Engineer: The target is a bacterial nucleotidyltransferase substrate binding protein like protein.

Target sequence: MPERDEANLLALLDAARRIRRYVSEVSSADEFGSNELVFDATLMNLVVVGEMVSRLTPELRTQHPEIDWQRVKDMRNLIAHDYLGIDAEEVWQICQSDVPLLEAQLEAILRQVQAHKQ

Starting binder: GPSEIEIYVMMEEGRLEQQKKVIAAARAGKATELQVELMISYLEAARILLRAQLNDPDPNKYTEEEKELGRKADAEITAAIEEMKAIKAAMQ

Co-folded model of the target and the binder:
């Protein structure tokens, strides 16, 4: 695995974990959308997730088809290009399902990397 | 529509009032550690995204005016991050 891919995977995992921690401070989509600090920090970290995915090598993405890379990139585009029209309920659902799934998938990839270094 | 640099600058400008409130509360000892951490996380993410555009390998993707706008925003974000991190360190 290229060294840049490992660094970008670690950055992705950190962003996913931050998102989960921040959204744990609220208990509903309505509360999420009205908590400006949680909402804004979550949105920006989701955009970071999509940006870091674009920096992964095509080889890594091909080796891991279990991750829906296009969906991850689409999350970034939703936020970056529709800043004023963002649907808090839609983002909330992404945070409740897509982000935990991505986190688990990234952890599995990184465990494989660690195992091969032995 | 607006370029990626303009989008990120507009997002930062739209949050200036929130930033000022969090900074003021933190200076007064009235912000929670989580509030300070959330603002730092926002600012660090904003800077990552802005720098990804400023460092794009295509030298013609943005005009010099757009690049200057982005560099000015980068400097403002960096100063805000440094201030918020100093405040967080003082909170113990």
């Amino acid at each position: 695995m290229p060294e840049r891919d490992e660094a970008n995977l670690l950055a992705l995992l950190d962003a996913a974990r931050r998102i989960r921690r921040y959204v744990s401070e609220v208990s509903s989509a309505d509360e999420f959308g009205s908590n400006e600090l949680v909402f804004d920090a979550t949105l920006m970290n989701l955009v970071v997730v999509g940006e870091m995915v674009s920096r992964l090598t095509p080889e890594l993405r091909t080796q891991h088809p279990e991750i829906d890379w296009q969906r991850v990139k689409d999350m970034r585009n939703l936020i970056a290009h529709d800043y004023l029209g963002i649907d808090a309920e839609e983002v909330w659902q992404i945070c409740q399902s897509d982000v935990p799934l991505l986190e688990a998938q990234l952890e599995a990839i990184l465990r494989q990397v660690q195992a091969h270094k032995q | 529509g607006p370029s990626e640099i303009e989008i990120y600058v507009m997002m930062e400008e739209g949050r200036l009032e929130q930033q000022k409130k969090v900074i003021a509360a933190a200076r007064a000892g009235k912000a929670t550690e989580l509030q300070v951490e959330l603002m730092i996380s926002y600012l660090e993410a904003a800077r990552i995204l802005l720098r990804a555009q400023l460092n794009d390998p295509d030298p013609n993707k943005y005009t010099e005016e757009e690049k200057e706008l982005g560099r000015k925003a980068d400097a403002e974000i960096t100063a805000a991050i440094e201030e918020m991190k100093a405040i967080k360190a003082a909170m113990q």

Analyst: Every structure and outcome here reflects a computer prediction, not a laboratory measurement.

Engineer: The first round is Y8->W, in the binder's first helix, where the tyrosine hydrogen-bonds to target R76. Does it improve the predicted fit?

Analyst: No, predicted binding worsens sharply. Tryptophan finds no lasting contact, perhaps because it is bulkier and lacks tyrosine's hydroxyl. We keep the starting design.

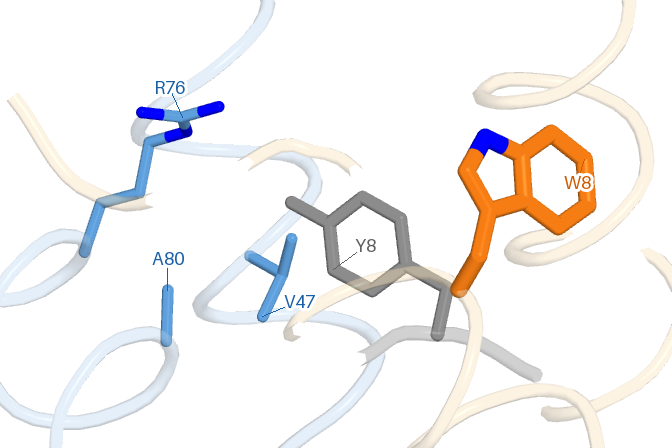
Y8->W near target V47, R76 and A80, with the old side chain gray, the new one orange and target residues blue. These views use one predicted model apiece and draw its polar contacts as dashes; only those that persist from model to model count as bonds in the text.

Engineer: Binder M11, on the same helix, rests against target M44 and Y83. Would M11->Q make the binder better?

Analyst: Probably not; it looks far worse. Glutamine only grazes target A80, and the binder's links to R76 and H81 disappear. A polar amide seems a poor substitute in this greasy spot.

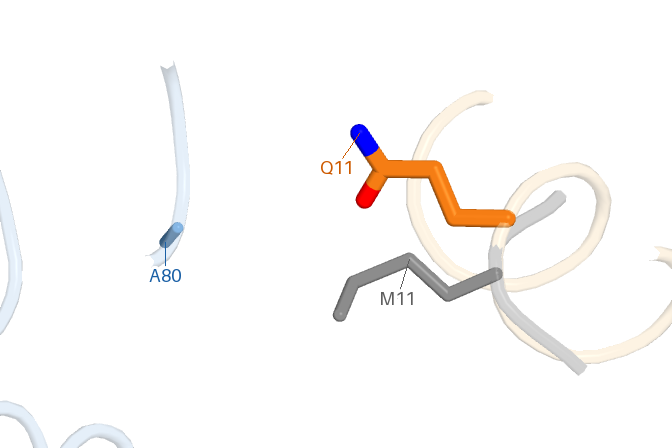
M11->Q near target A80, with the old binder overlaid on the new pose.

Engineer: In the binder's second helix, I48 just brushes target V48 and M52. What is the expected consequence of I48->V?

Analyst: Essentially unaltered binding. Valine still brushes V48, so the lost methyl group was probably contributing little. Isoleucine stays.

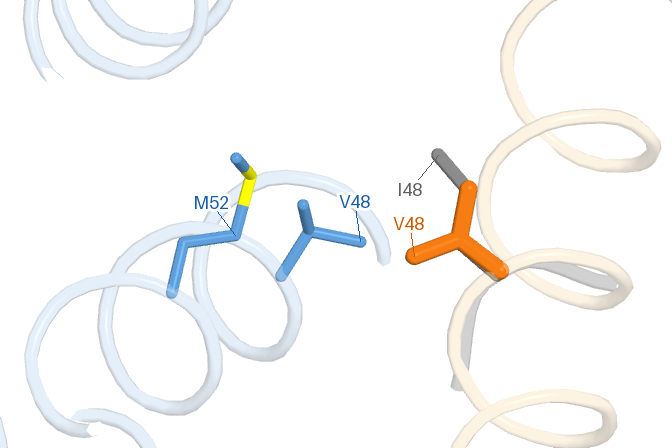
I48->V beside target V48 and M52.

Engineer: Its neighbor L49 nestles among target M44, V47, V48 and E51. Does L49->Y compromise binding relative to the best design so far?

Analyst: Yes, in the prediction it does. Tyrosine keeps M44 and V47 but loses V48 and E51, and binder Y8 lets go of R76. The long, flat ring probably fits this patch less well than branched leucine.

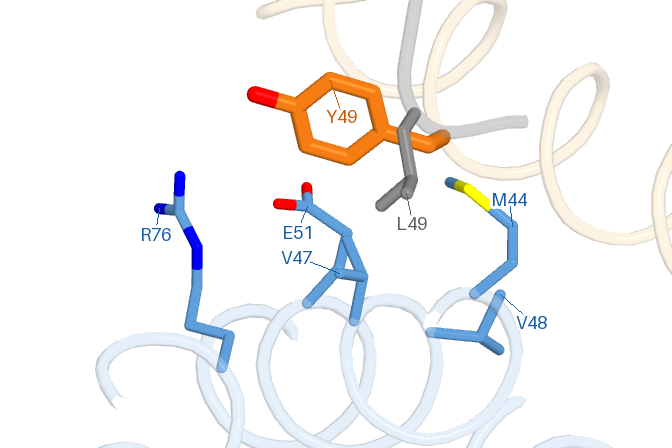
L49->Y with target M44, V47, V48, E51 and R76.

Engineer: Back to binder Y8 and its hydrogen bond to target R76. True or false: Y8->E binds about as well as the best design so far?

Analyst: False; it is predicted to bind far worse. Glutamate could in principle pair with arginine, but it makes no stable contact, and binder E4 loses its own salt bridge to R76. With the tryptophan result, this suggests the site needs tyrosine's particular shape and hydroxyl.

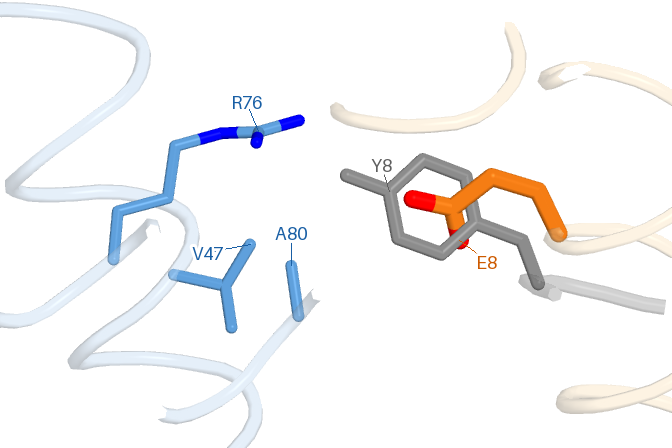
Y8->E near target V47, R76 and A80.

Engineer: Binder L38, in the second helix, lies against target Y22, L37, V38 and A41. What does L38->V do to affinity?

Analyst: It lowers predicted affinity considerably. Valine holds Y22 and L37 but loses V38 and A41, so it is probably too short to fill this hydrophobic hollow.

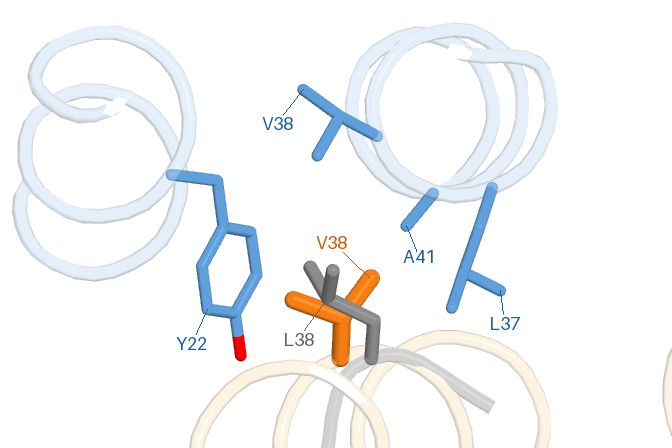
L38->V among target Y22, L37, V38 and A41.

Engineer: Binder I7, in the first helix, only skims target A80 and H81. Does I7->Q improve complementarity?

Analyst: No, modelled binding gets much worse. Glutamine skims just A80, and binder E4 loses its hydrogen bond to H81. Such small changes hardly explain the drop, though nonpolar character may matter here.

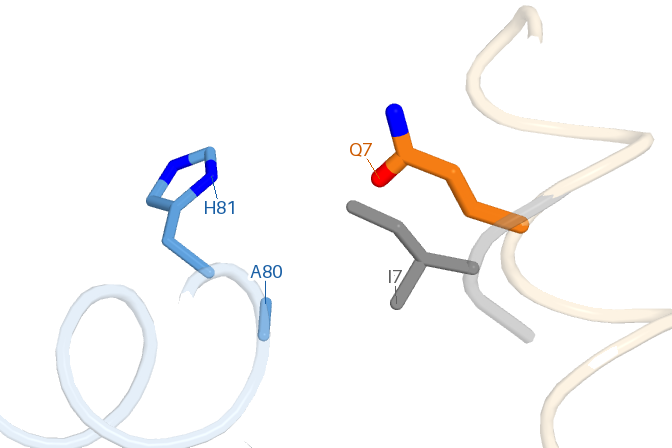
I7->Q beside target A80 and H81.

Engineer: Binder A45, in the second helix, sits against target M44. Would A45->R be an improvement?

Analyst: Probably not; it looks much worse. Arginine gains a salt bridge to target D14, a hydrogen bond to N45 and extra packing, but comes close to the target's positively charged R18. Binder L38 also loses target A41. Repulsion and crowding probably outweigh the gains.

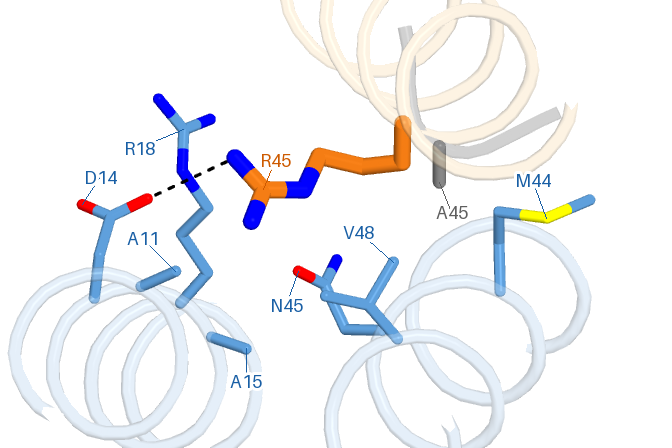
A45->R with target A11, D14, A15, R18, M44, N45 and V48.

Engineer: Earlier in that helix, binder Q35 leans on target L37. What follows from Q35->M?

Analyst: Predicted binding is about the same. Methionine leans on L37 too, suggesting that either flexible side chain can do the job. Glutamine stays.

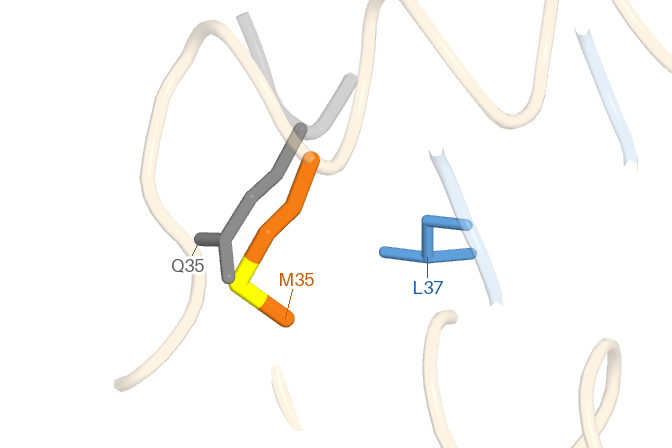
Q35->M beside target L37.

Engineer: Return to binder I7, at the fringe of target A80 and H81. Does I7->L compromise binding?

Analyst: No, it is predicted to match the best design so far, which remains the starting one. Leucine settles against A80. Its tolerance, set beside the glutamine result, supports a preference for nonpolar side chains.

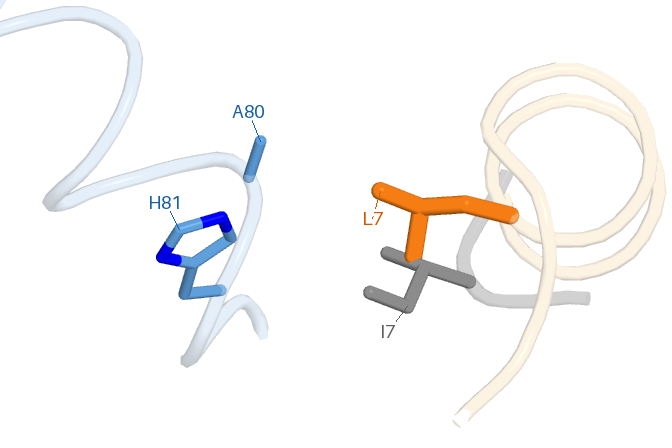
I7->L beside target A80 and H81.

Engineer: Binder E4, early in the first helix, forms a salt bridge with target R76 and a hydrogen bond with H81. True or false: E4->D leaves binding about equal?

Analyst: False; the variant is predicted to bind better and becomes the best design so far. Aspartate keeps the R76 bridge, though it loses H81 and sits near the target's like-charged E51. Binder Y8 gains a hydrogen bond to E51, so the shorter acid may let this helix seat more favorably.

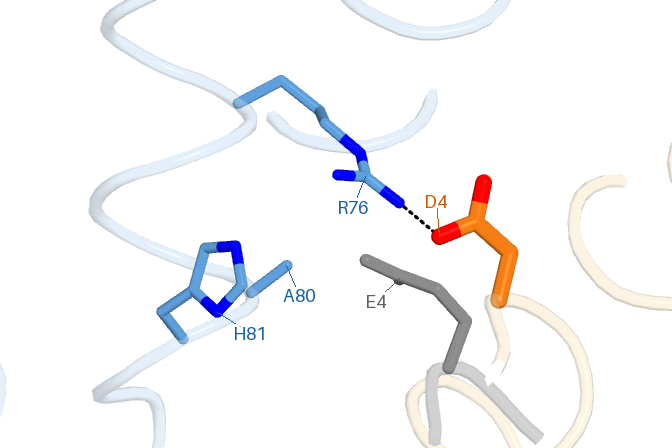
E4->D with target R76, A80 and H81.

Engineer: With D4 carried forward, consider Y42->F in the binder's second helix. The tyrosine covers target D40, A41 and M44. What happens to affinity?

Analyst: Predicted affinity rises, making this the best design so far. Phenylalanine covers the same residues, and binder A52 gains contact with target R55. The ring apparently does the work, while the hydroxyl may have cost energy to bury.

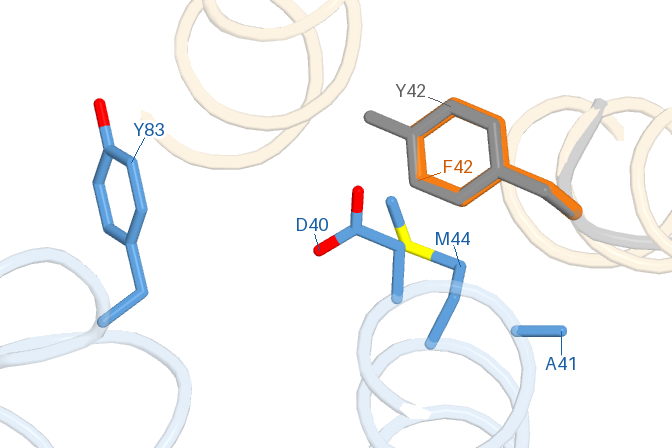
Y42->F with target D40, A41, M44 and Y83.

Engineer: We now carry D4 and F42. Binder A52, further along the second helix, touches target E51 and R55, and its backbone hydrogen-bonds to R55. Does A52->L improve the fit?

Analyst: No, computed binding is essentially unchanged. Leucine trades E51 for target M52 and keeps R55, including the backbone bond. That looks like an even exchange, and alanine stays.

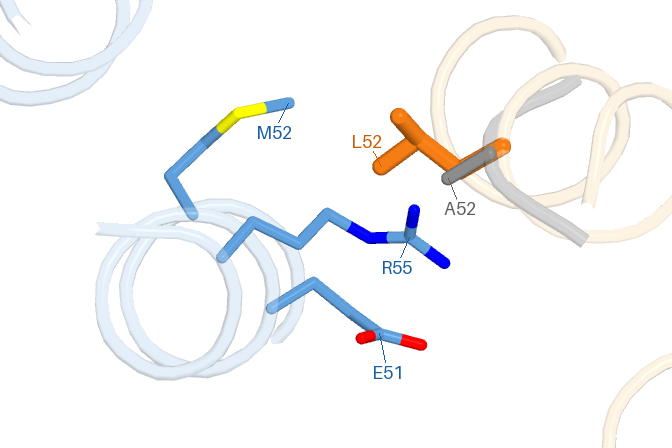
A52->L with target E51, M52 and R55.

Engineer: Binder M11 still rests on target M44 and Y83. Would M11->Q help in this updated design?

Analyst: Probably not; again it looks far worse. Glutamine has no lasting target contact, and binder Y8 loses target V47 and E51. Methionine's nonpolar packing seems to steady the surrounding helix in both designs.

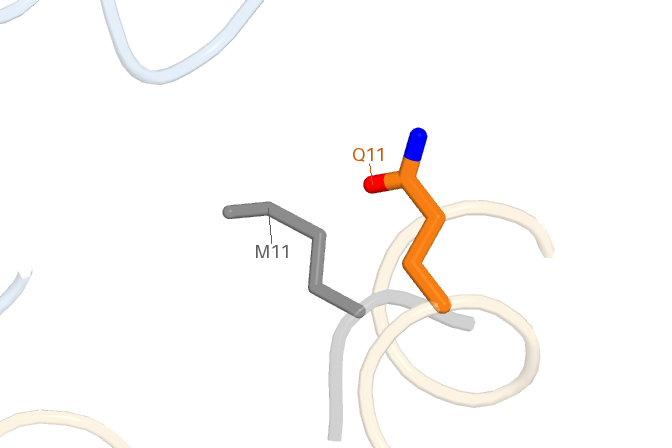
M11->Q, with the old binder overlaid on the new pose.

Engineer: And what is the consequence of M11->F, putting a ring where methionine meets target M44 and Y83?

Analyst: Binding is predicted to stay about level. Phenylalanine keeps those partners and adds target L43 and I79, while binder Y8 gives up V47 and E51. The site seems to accept another hydrophobic shape without net gain, so methionine stays.

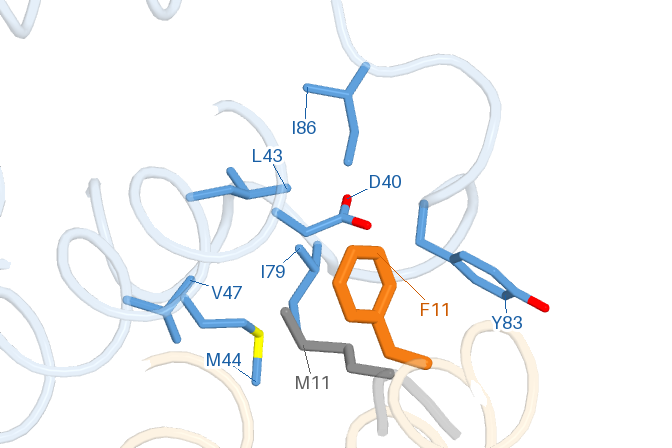
M11->F among target D40, L43, M44, V47, I79, Y83 and I86.

Engineer: Does M11->R, at that same contact with target M44 and Y83, compromise binding?

Analyst: Yes, severely, according to the prediction. Arginine merely grazes target A80, and binder D4 loses its bridge to R76. Like glutamine, it probably brings too much polarity to a hydrophobic site.

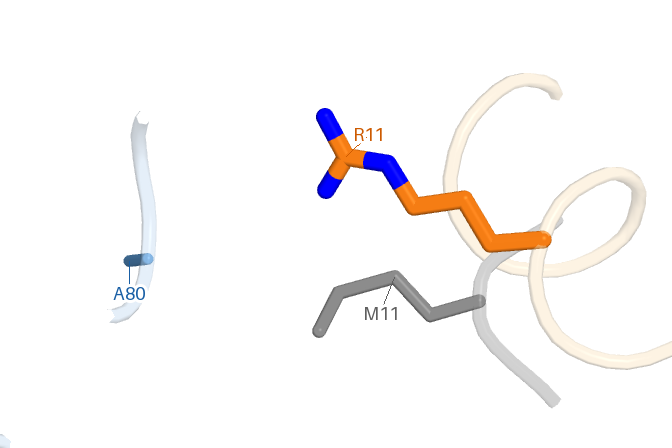
M11->R near target A80, with the old binder overlaid on the new pose.

Engineer: Binder Q19, in the first helix, has no regular contact with the target. True or false: Q19->H binds about as well as the best design so far?

Analyst: True, the predictions are about equal. Histidine doesn't engage the target either, which likely explains the indifference. We keep glutamine.

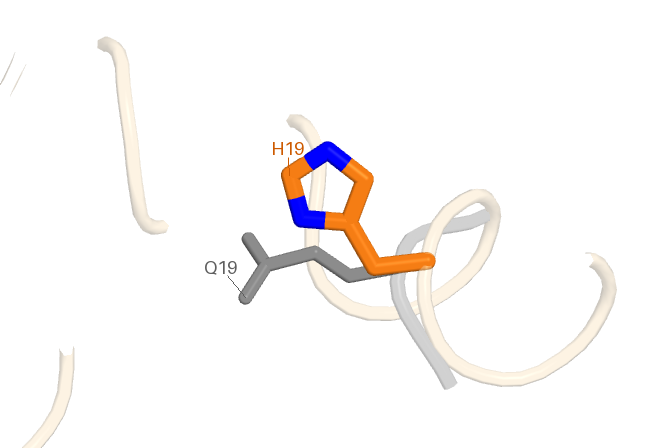
Close-up of Q19->H on the binder.

Engineer: Next door, binder Q18 hydrogen-bonds to target E36 and lies against E36 and L37. What does Q18->R do to affinity?

Analyst: Nothing meaningful; predicted affinity holds steady. Arginine forms salt bridges with target E36 and D40 but leaves L37. The new charge pairs may only repay the lost packing and the cost of shedding water. Glutamine stays.

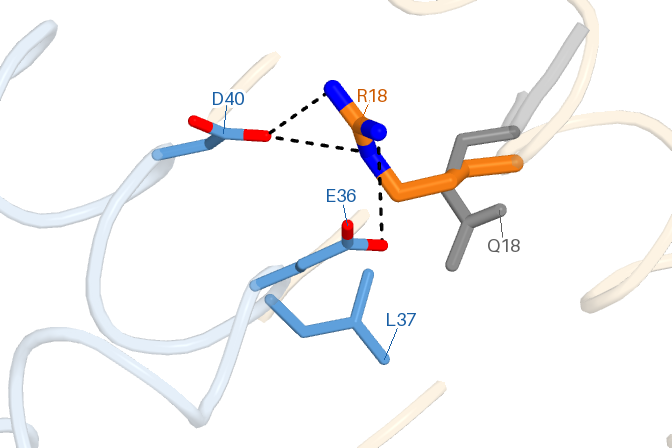
Q18->R with target E36, L37 and D40.

Engineer: Binder P57 sits in a loop, with no persistent target contact. Does P57->D improve complementarity?

Analyst: No, predicted binding is about the same. Aspartate also stays clear of the target, so this position probably has little influence. Proline stays.

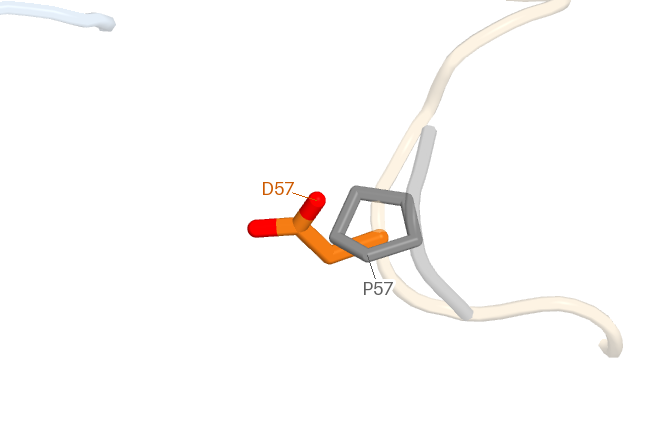
Close-up of P57->D on the binder.

Engineer: Which design is best overall?

Analyst: The one carrying E4->D and Y42->F. It is predicted to bind far better than the start, and its interface is modelled with confidence.

Final binder: GPSDIEIYVMMEEGRLEQQKKVIAAARAGKATELQVELMISFLEAARILLRAQLNDPDPNKYTEEEKELGRKADAEITAAIEEMKAIKAAMQ

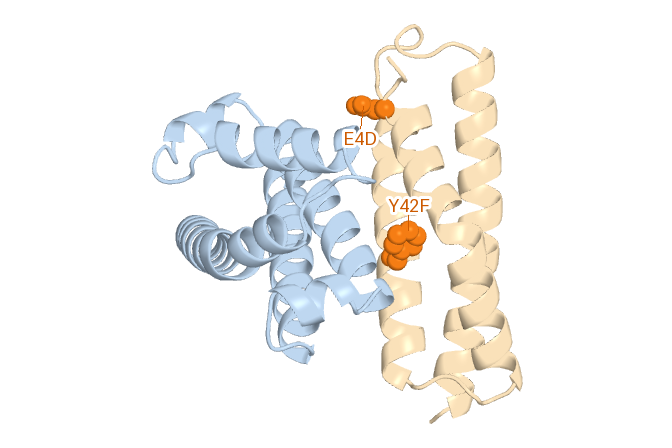
The final complex, with the target pale blue, the binder pale orange and the changed side chains as orange spheres.

Engineer: What does this target want from a binder?

Analyst: The predictions favor two helices laying nonpolar side chains over target M44 and its surroundings. On the binder's first helix, that means methionine or phenylalanine at 11 and isoleucine or leucine at 7. On the second, it means leucine at 38 and 49, little alanine at 45, and phenylalanine rather than tyrosine at 42.

The favored polar anchors are binder D4, bridging to target R76, and Y8, hydrogen-bonding to R76 and E51. Binder R15 and E37 also pair with target D40 and R21, though no swap tests them. Binder positions 18, 19, 35, 48, 52 and 57 tolerate the swaps tried, without benefit.

The predictions argue against polar side chains at 7 or 11, replacing Y8, shortening L38, tyrosine at 49, and arginine at 45 beside target R18. Extra contacts alone are no guarantee of better predicted binding; matching each site's size and polarity appears to matter more.